# A nanobody against Mucorales replication factor A protein 3

The surface covered by the binder spans a short helical stretch, several strands and the adjoining loops of replication factor A protein 3 from Mucorales. The binder is a 118-residue nanobody, with residues numbered sequentially along each chain rather than by an antibody scheme. All structures and binding outcomes here are computed predictions, and none is measured.

Target sequence: MDKPTPRINSSLREKYIGQTVRVIGKLVSLSGDTAVLESTDNGQILVHVNGESRWGTDYIEVIGQVEPDFTLKEFKTTNLGNDFS

Starting binder: QVQLQESGGGLVQAGGSLRLSCAASGSSISIETSGWYRQAPGKEREFVAAITEKGQTSYADSVKGRFTISRDNAKNTVYLQMNSLKPEDTAVYYCAVILGENLARKYWGQGTQVTVSS

A model of the two together, with the target as the first chain:
């Protein structure tokens, strides 16, 4: 039975290097093949984006692998909406 | 734009130590991750060590226990303490930073030579 993909924030990346994780955050910037995501602990994560992913809202869940340099290699995104006050 | 200035390289005998420094400067920089990479002649550039804004660290297996990465947030400087150096550590060492805002890419220094003689 497969274990659920753990949901982490930026501070937990050290424990999950090489593993697939879920990160929810606010899209700070998107440029070419990279994005910056601010996770729930306010840490920012550089994401190497999948060419087919659609980063269409301010809040995104990213499923990806944590790399040794603490970047996230993205496999899949889920748009969570723009949320307002 | 970000300017990276490496220092601390040089010639050292096997078993010796060196401390590399990388000072980052620039207007309105927000550095998320700093790191060190190295490239020996005829080889691809390889990851050595990285440290995040919050102090999380990662090391290549080949340097664990011998190298220590650290940072001084007030100076925007990252350090690599290299102990128990081996001839295999001979390479050009590059500092790299990853910025968190608007410039989501890796910036590289020009490199500093480390030569470990047997």
């Amino acid at each position: 039975m497969d274990k659920p993909t753990p949901r982490i924030n930026s501070s937990l990346r050290e424990k999950y290097i090489g593993q697939t994780v879920r990160v929810i955050g606010k899209l700070v910037s998107l440029s070419g093949d990279t994005a910056v995501l601010e996770s729930t602990d306010n840490g920012q994560i550089l994401v190497h984006v999948n060419g087919e992913s659609r980063w269409g809202t301010d809040y995104i869940e990213v499923i990806g692998q944590v790399e040794p340099d603490f970047t996230l290699k993205e496999f899949k995104t889920t748009n969570l909406g723009n949320d307002f006050s | 734009q970000v300017q990276l200035q490496e220092s601390g390289g040089g010639l050292v005998q096997a078993g010796g130590s060196l401390r590399l420094s990388c000072a980052a400067s620039g207007s309105s920089i927000s550095i998320e991750t700093s790191g060190w990479y190295r490239q020996a002649p005829g080889k691809e550039r390889e990851f050595v060590a990285a440290i995040t804004e919050k102090g999380q660290t990662s090391y290549a297996d080949s340097v664990k226990g011998r190298f220590t990465i650290s940072r001084d947030n007030a100076k925007n400087t990252v350090y690599l303490q290299m102990n128990s150096l081996k001839p295999e550590d001979t390479a050009v060492y590059y500092c790299a930073v990853i910025l968190g805002e608007n410039l989501a890419r890796k910036y590289w220094g020009q490199g500093t030579q480390v030569t470990v003689s047997s």

A script chooses the swaps, and each trial is compared with the baseline, the best design up to that point. The starting design has no reliable modelled position on the target.

## CDR2 and CDR3 at the edges of the site

Trial 1 combines Thr57→Ser in CDR2 with Leu103→Ile in CDR3, and the variant's affinity is estimated to be higher than that of the start. The binder now has a defined pose, with Ser57 grazing target Glu14 and Phe70, and Ile103 grazing target Ser29 and Val36. Such light contacts do not explain the gain. Both swaps enter the baseline.

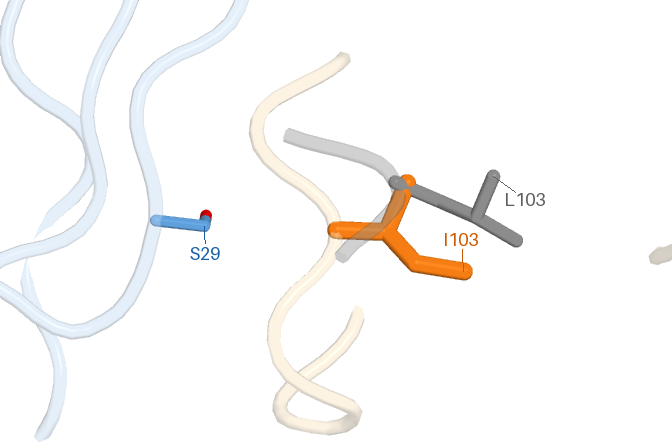
Leu103→Ile near target Ser29, with the old side chain in gray, the new one in orange and the target in blue. Only one of the repeated predictions is pictured each time, with dashes for its possible hydrogen bonds; a bond that most other predictions lack is treated as absent in the text.

With Ser58→Asn in CDR2, the complex in trial 2 is predicted to be more stable than the baseline. Ser58 hydrogen-bonds to the backbone of target Pro68 and rests against target Phe70. Asn58 keeps these contacts and also reaches target Ile17, so its longer polar side chain probably adds packing without sacrificing the bond. The swap is kept.

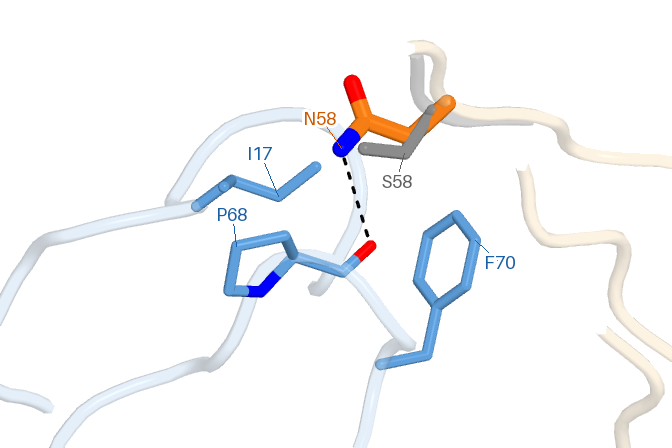
Ser58→Asn beside target Ile17, Pro68 and Phe70.

## Around the target's Arg13 and Phe70

Trial 3 pairs Glu32→Tyr in CDR1 with Thr52→Asn in CDR2, and this form is predicted to grip the target less tightly. Glu32 forms a salt bridge with target Arg13 and lies against target Gln44, whereas Tyr32 only brushes Gln44. Asn52 meets target Phe70 as threonine does. Binder Glu53 takes over the salt bridge, but binder Thr33 leaves Phe70. The thinner CDR1 contact may account for the loss, and the baseline stands.

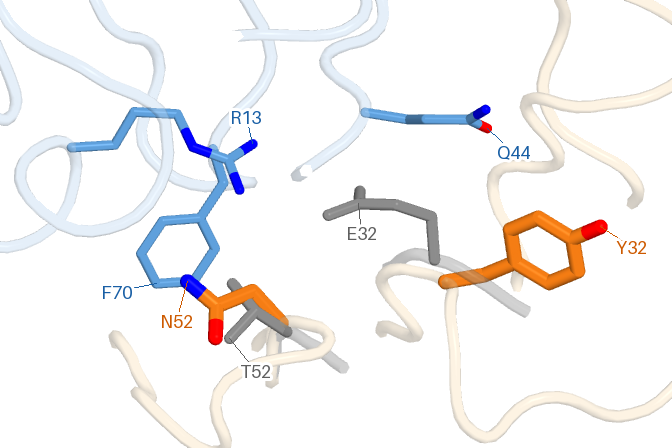
Thr52→Asn and Glu32→Tyr with target Arg13, Gln44 and Phe70.

For Thr52→Glu with Lys106→Arg in CDR3, the interface in trial 4 is computed to bind far worse. Glu52 stays on target Phe70 and adds a salt bridge to target Arg13, Arg106 preserves lysine's salt bridge to target Asp69, and binder Ala104 gains packing on target Thr34. These contacts do not explain the drop. Neither swap is kept.

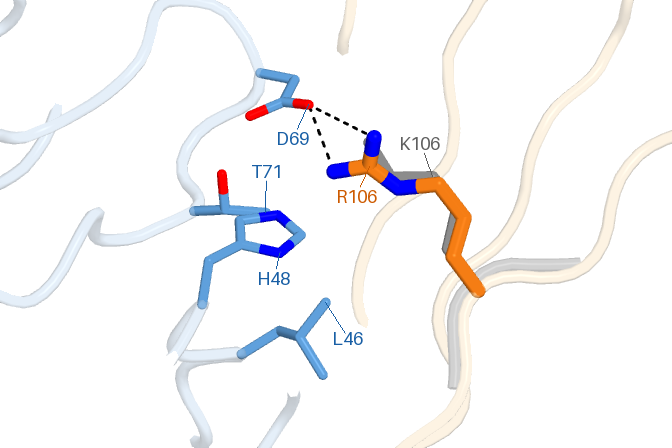
Lys106→Arg near target Leu46, His48, Asp69 and Thr71.

Trial 5 makes Thr52→Asn, Lys54→Leu and Ser57→Thr in CDR2 and Ile98→Arg in CDR3, and the estimated affinity rises above the baseline's. Position 54 trades a salt bridge with target Asp41 for packing on target Ser11. The other swaps preserve their contacts: Asn52 with target Phe70, Thr57 lightly with target Glu14 and Phe70, and Arg98 with target Leu46.

Elsewhere, binder Glu53 pairs with target Arg13, and binder Ile103 settles onto target Val36 and Gln44. Binder Thr33 leaves Phe70, while binder Tyr37 and Ala104 lose hydrogen bonds to target Asp69 and Thr34, respectively. The gain may reflect this overall reseating, and no single swap can be credited. All four are carried forward.

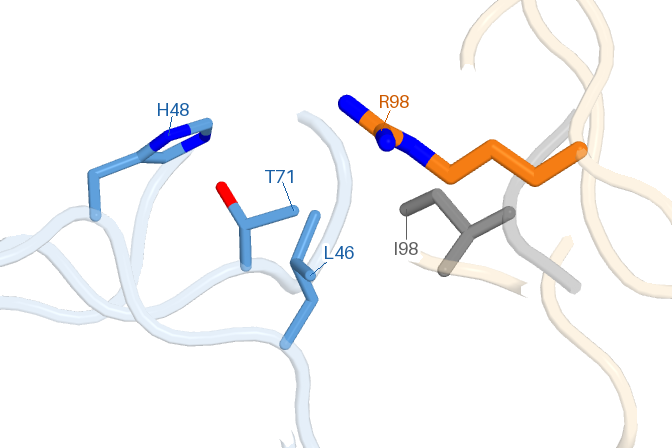
Ile98→Arg near target Leu46, His48 and Thr71.

## The target loop from Pro68 to Phe70

Carrying Asn58→Leu alone, the complex in trial 6 appears far less stable in the model and has no reliable pose. Leucine is close to asparagine in size, but its side chain cannot hydrogen-bond to the backbone of target Pro68. Since both serine and asparagine make that bond, it probably helps anchor CDR2. Asn58 stays.

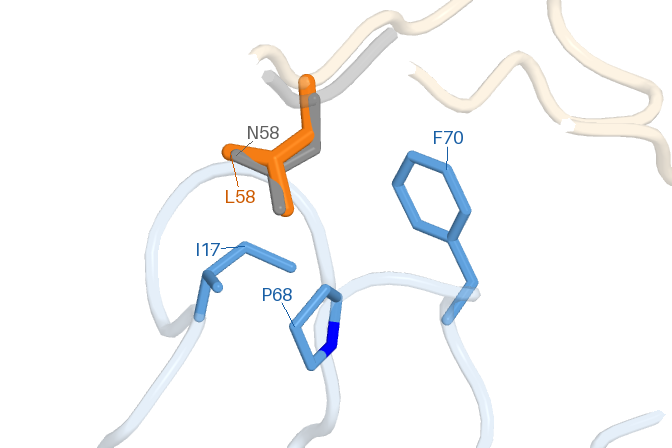
Asn58→Leu with target Ile17, Pro68 and Phe70.

The Glu53→Asp and Lys106→Tyr form, in trial 7, is expected to grip far less tightly. In the baseline, Glu53 pairs with target Arg13 and Lys106 only just reaches target Asp69. The variant cannot be placed with confidence. The shorter acid might miss Arg13, or the tyrosine might fit poorly near Asp69. Both swaps are dropped.

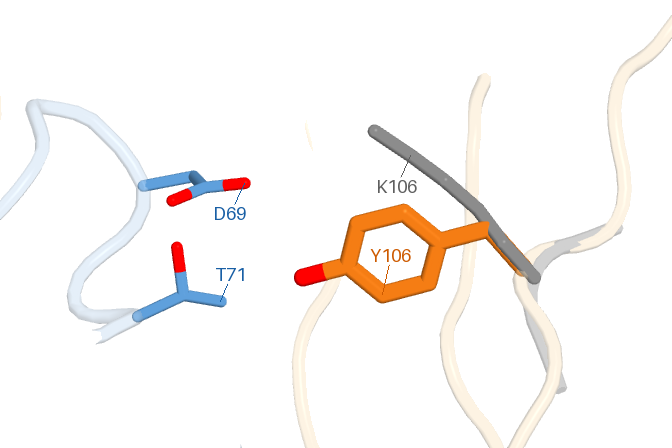
Lys106→Tyr, laid onto the earlier design's pose, near target Asp69 and Thr71.

## CDR3 on the target's strands, and CDR2 beside it

Trial 8 introduces Ala50→Asp and Ile51→Val in CDR2 with Arg98→Lys and Ile103→Tyr in CDR3, and the interface is predicted to bind far worse. In the baseline, Ala50 rests on target Phe70 and Ile51 skims it, Arg98 lies on target Leu46, and Ile103 covers target Val36, Gln44 and Leu46. No dependable pose remains. A charge against Phe70 or a bulky ring on the strands could be responsible, and the set is discarded.

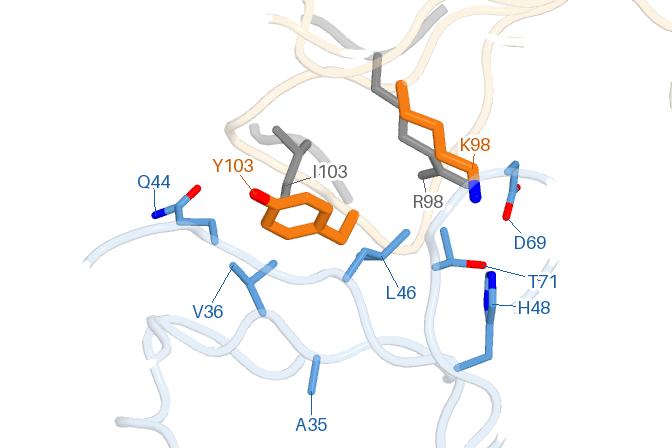
Ile103→Tyr and Arg98→Lys, laid onto the earlier design's pose, with target Val36, Gln44, Leu46 and Asp69.

With Ala50→Thr and Ile103→Val, the affinity in trial 9 is estimated to be far below the baseline's. Thr50 keeps target Phe70, adds packing on target Asp69 and hydrogen-bonds to the backbone of target Pro68. The shorter Val103 holds target Val36 and Leu46 but loses Gln44. Crowding at 50 or reduced coverage at 103 is plausible, though the trial cannot separate them. The baseline is unchanged.

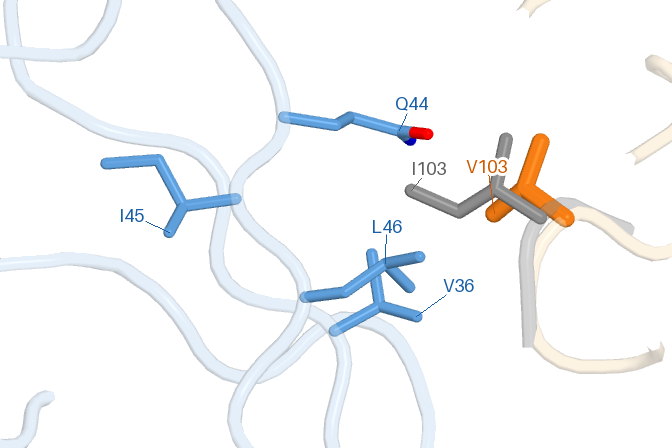
Ile103→Val against target Val36, Gln44, Ile45 and Leu46.

Trial 10 tests Lys106→Phe, and the modelled complex is far less stable, with no trustworthy pose. Lys106 has only marginal contact with target Asp69, which does not explain so large an effect. Together with the tyrosine variant, the result suggests that an aromatic ring is a poor replacement for lysine near this acid. Lys106 is retained.

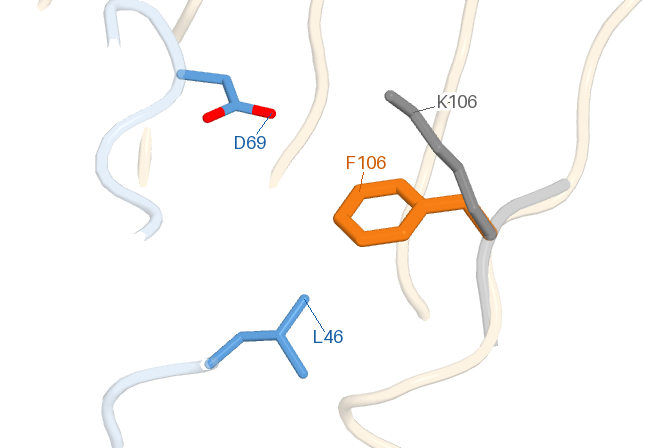
Lys106→Phe, laid onto the earlier design's pose, near target Leu46 and Asp69.

The Arg98→Tyr form, in trial 11, is computed to hold the target less tightly. Tyr98 keeps target Leu46, adds packing on target His48 and Thr71, and hydrogen-bonds to His48 and target Asp69. Binder Thr33 bonds to the Asp69 backbone, and binder Asn102 engages target Val28 and Ser29. However, binder Ile103 loses its packing on target Val36, Gln44 and Leu46. The ring seems to shift CDR3 at a cost greater than its local gains, so Arg98 stays.

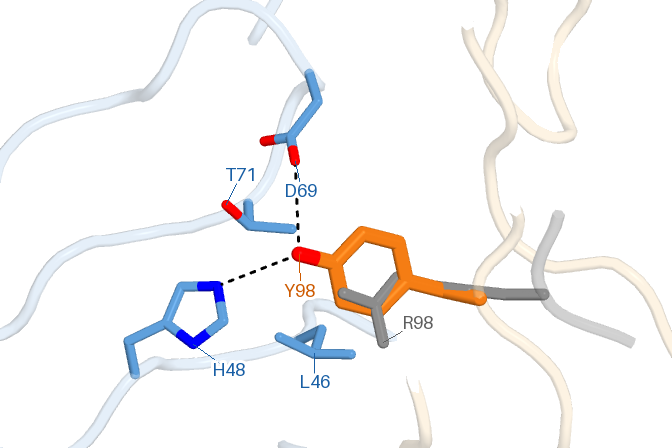
Arg98→Tyr among target Leu46, His48, Asp69 and Thr71.

## The target helix and the CDR1 and CDR2 loops

For Asn52→Arg with Glu53→Lys, the interface in trial 12 is predicted to bind worse. Arg52 keeps target Phe70 and hydrogen-bonds to target Ser10, but brings a positive charge close to target Arg13. Lys53 gives up the Arg13 salt bridge and finds no steady partner. Binder Leu54 and Gln56 lose their packing on target Ser11 and Phe70, respectively, although binder Ile103 gains target Ile45. Charge repulsion probably loosens CDR2, and neither swap is kept.

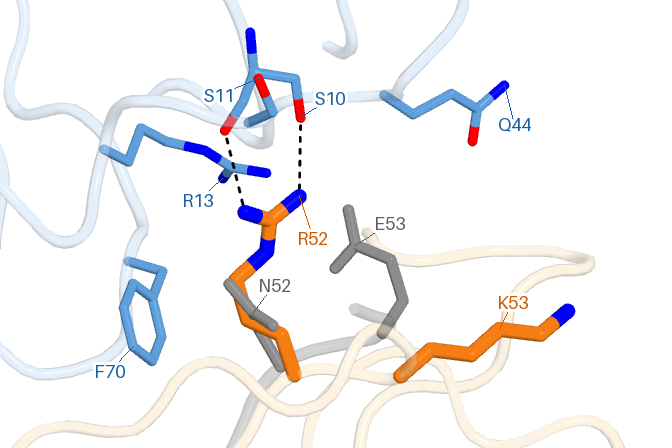
Asn52→Arg and Glu53→Lys near target Ser10, Ser11, Arg13 and Phe70.

Trial 13 combines Glu53→Gln, Gln56→Arg, Asn58→Ile and Ile103→His, and the estimated affinity falls far below the baseline's. No reliable pose emerges. The swaps remove the charge that pairs with target Arg13, the side chain that bonds to target Pro68, and the aliphatic group on the target's strands. They also replace Gln56, which bonds to the backbone of target Ser11 and lies against target Glu14 and Phe70. Any of these could contribute, and all are dropped.

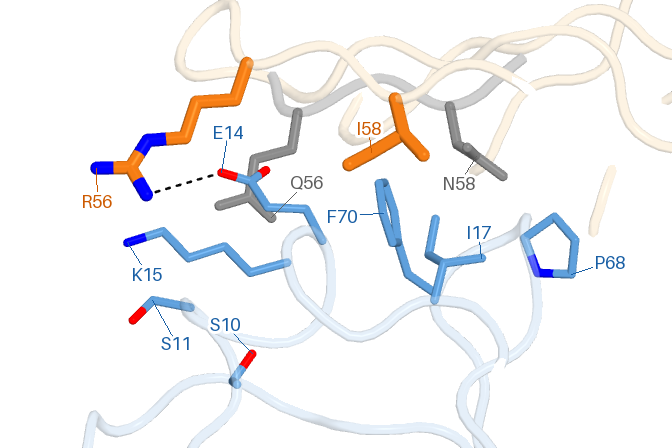
Gln56→Arg and Asn58→Ile near target Ser11, Glu14, Ile17, Pro68 and Phe70.

Carrying Glu32→Tyr and Thr33→Ile in CDR1, the complex in trial 14 is predicted to be more stable than the baseline. Neither old residue has a steady target contact at this stage. Tyr32 hydrogen-bonds to target Arg13 and the backbone of target Gln44 and packs against Gln44, while Ile33 adds a nonpolar contact with target Phe70. Unlike in trial 3, Glu32 has no salt bridge to lose, which may explain the different result, as may the accompanying Ile33. Both swaps join the baseline.

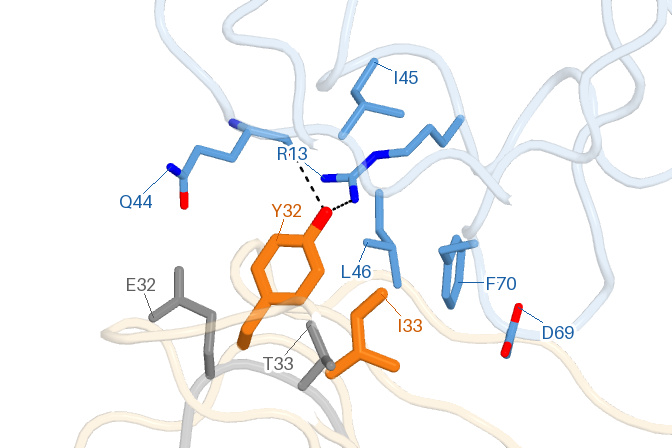
Glu32→Tyr and Thr33→Ile with target Arg13, Gln44 and Phe70.

## The flanks of the target's Phe70 and Leu46

Trial 15 makes Asn52→Asp, Leu54→Gly, Asn58→Phe and Arg98→Leu, and this form is expected to grip far less tightly. In the baseline, these positions contact target Phe70, Ser11, Pro68 and Leu46, respectively, but the variant has no dependable pose. Losing the hydrogen-bonding side chain at 58 fits the earlier results there, although the other swaps may also matter. None is retained.

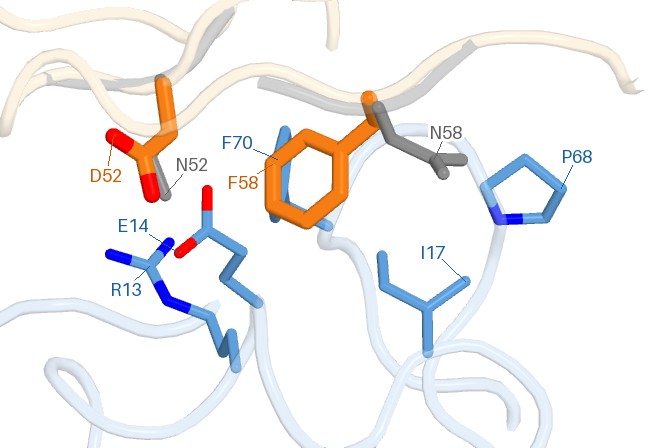
Asn58→Phe and Asn52→Asp, laid onto the earlier design's pose, near target Arg13, Ile17, Pro68 and Phe70.

For Gly100→Phe with Ala104→Pro in CDR3, the interface in trial 16 is computed to bind far worse. Gly100 only skims target Gln44, and Ala104 skims target Thr34 and Leu46. Phe100 packs against Gln44 and Leu46, and Pro104 against target Val36 and Leu46. Binder Arg98 gains a salt bridge to target Asp69 and contact with target Thr71. Yet binder Tyr32 loses its hold on target Arg13 and Gln44, perhaps displaced by the new ring, and proline may also constrain the loop. The baseline stands.

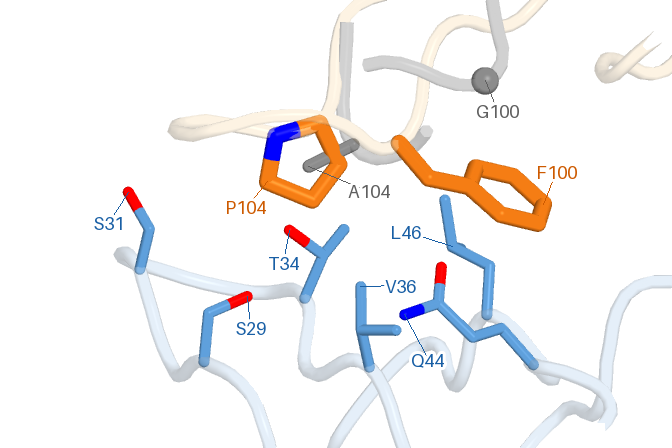
Ala104→Pro and Gly100→Phe over target Thr34, Val36, Gln44 and Leu46.

## What the target favors

The best design overall comes from trial 14. It has a confidently modelled interface and is predicted to bind far better than the start, from which it differs by Glu32→Tyr, Thr33→Ile, Thr52→Asn, Lys54→Leu, Ser58→Asn, Ile98→Arg and Leu103→Ile.

Final binder: QVQLQESGGGLVQAGGSLRLSCAASGSSISIYISGWYRQAPGKEREFVAAINELGQTNYADSVKGRFTISRDNAKNTVYLQMNSLKPEDTAVYYCAVRLGENIARKYWGQGTQVTVSS

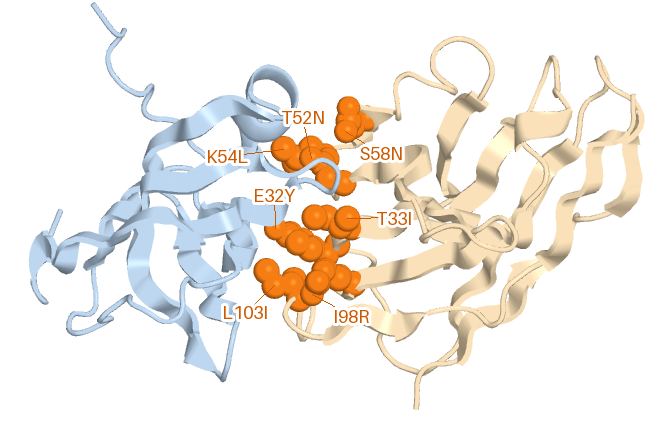
The whole final complex, with the target in pale blue, the binder in pale orange and side chains that differ from the start as orange spheres.

The predictions favor a binder that surrounds target Phe70 with uncharged side chains, here Ile33, Ala50, Asn52, Gln56 and Asn58, with framework Phe47 on the neighboring target Pro68. The clearest preference is at binder position 58, for a compact polar side chain that bonds to the Pro68 backbone, with asparagine ahead of serine.

At the target helix, the favored arrangement has binder Glu53 and Tyr32 engaging Arg13, Leu54 and Gln56 on Ser11, and the Thr57 backbone bonded to Glu14. On the target's strands, it has binder Ile103 across Val36, Gln44 and Leu46, with Arg98 on Leu46. Most of these choices are supported only in combination.

The models argue against a nonpolar residue at binder position 58 and aromatic rings at 98 or 106. Less directly, they disfavor positive charge near target Arg13 and extra bulk at binder positions 50, 100 and 104. New contacts that come at the expense of binder Tyr32 or Ile103 go with weaker predicted binding.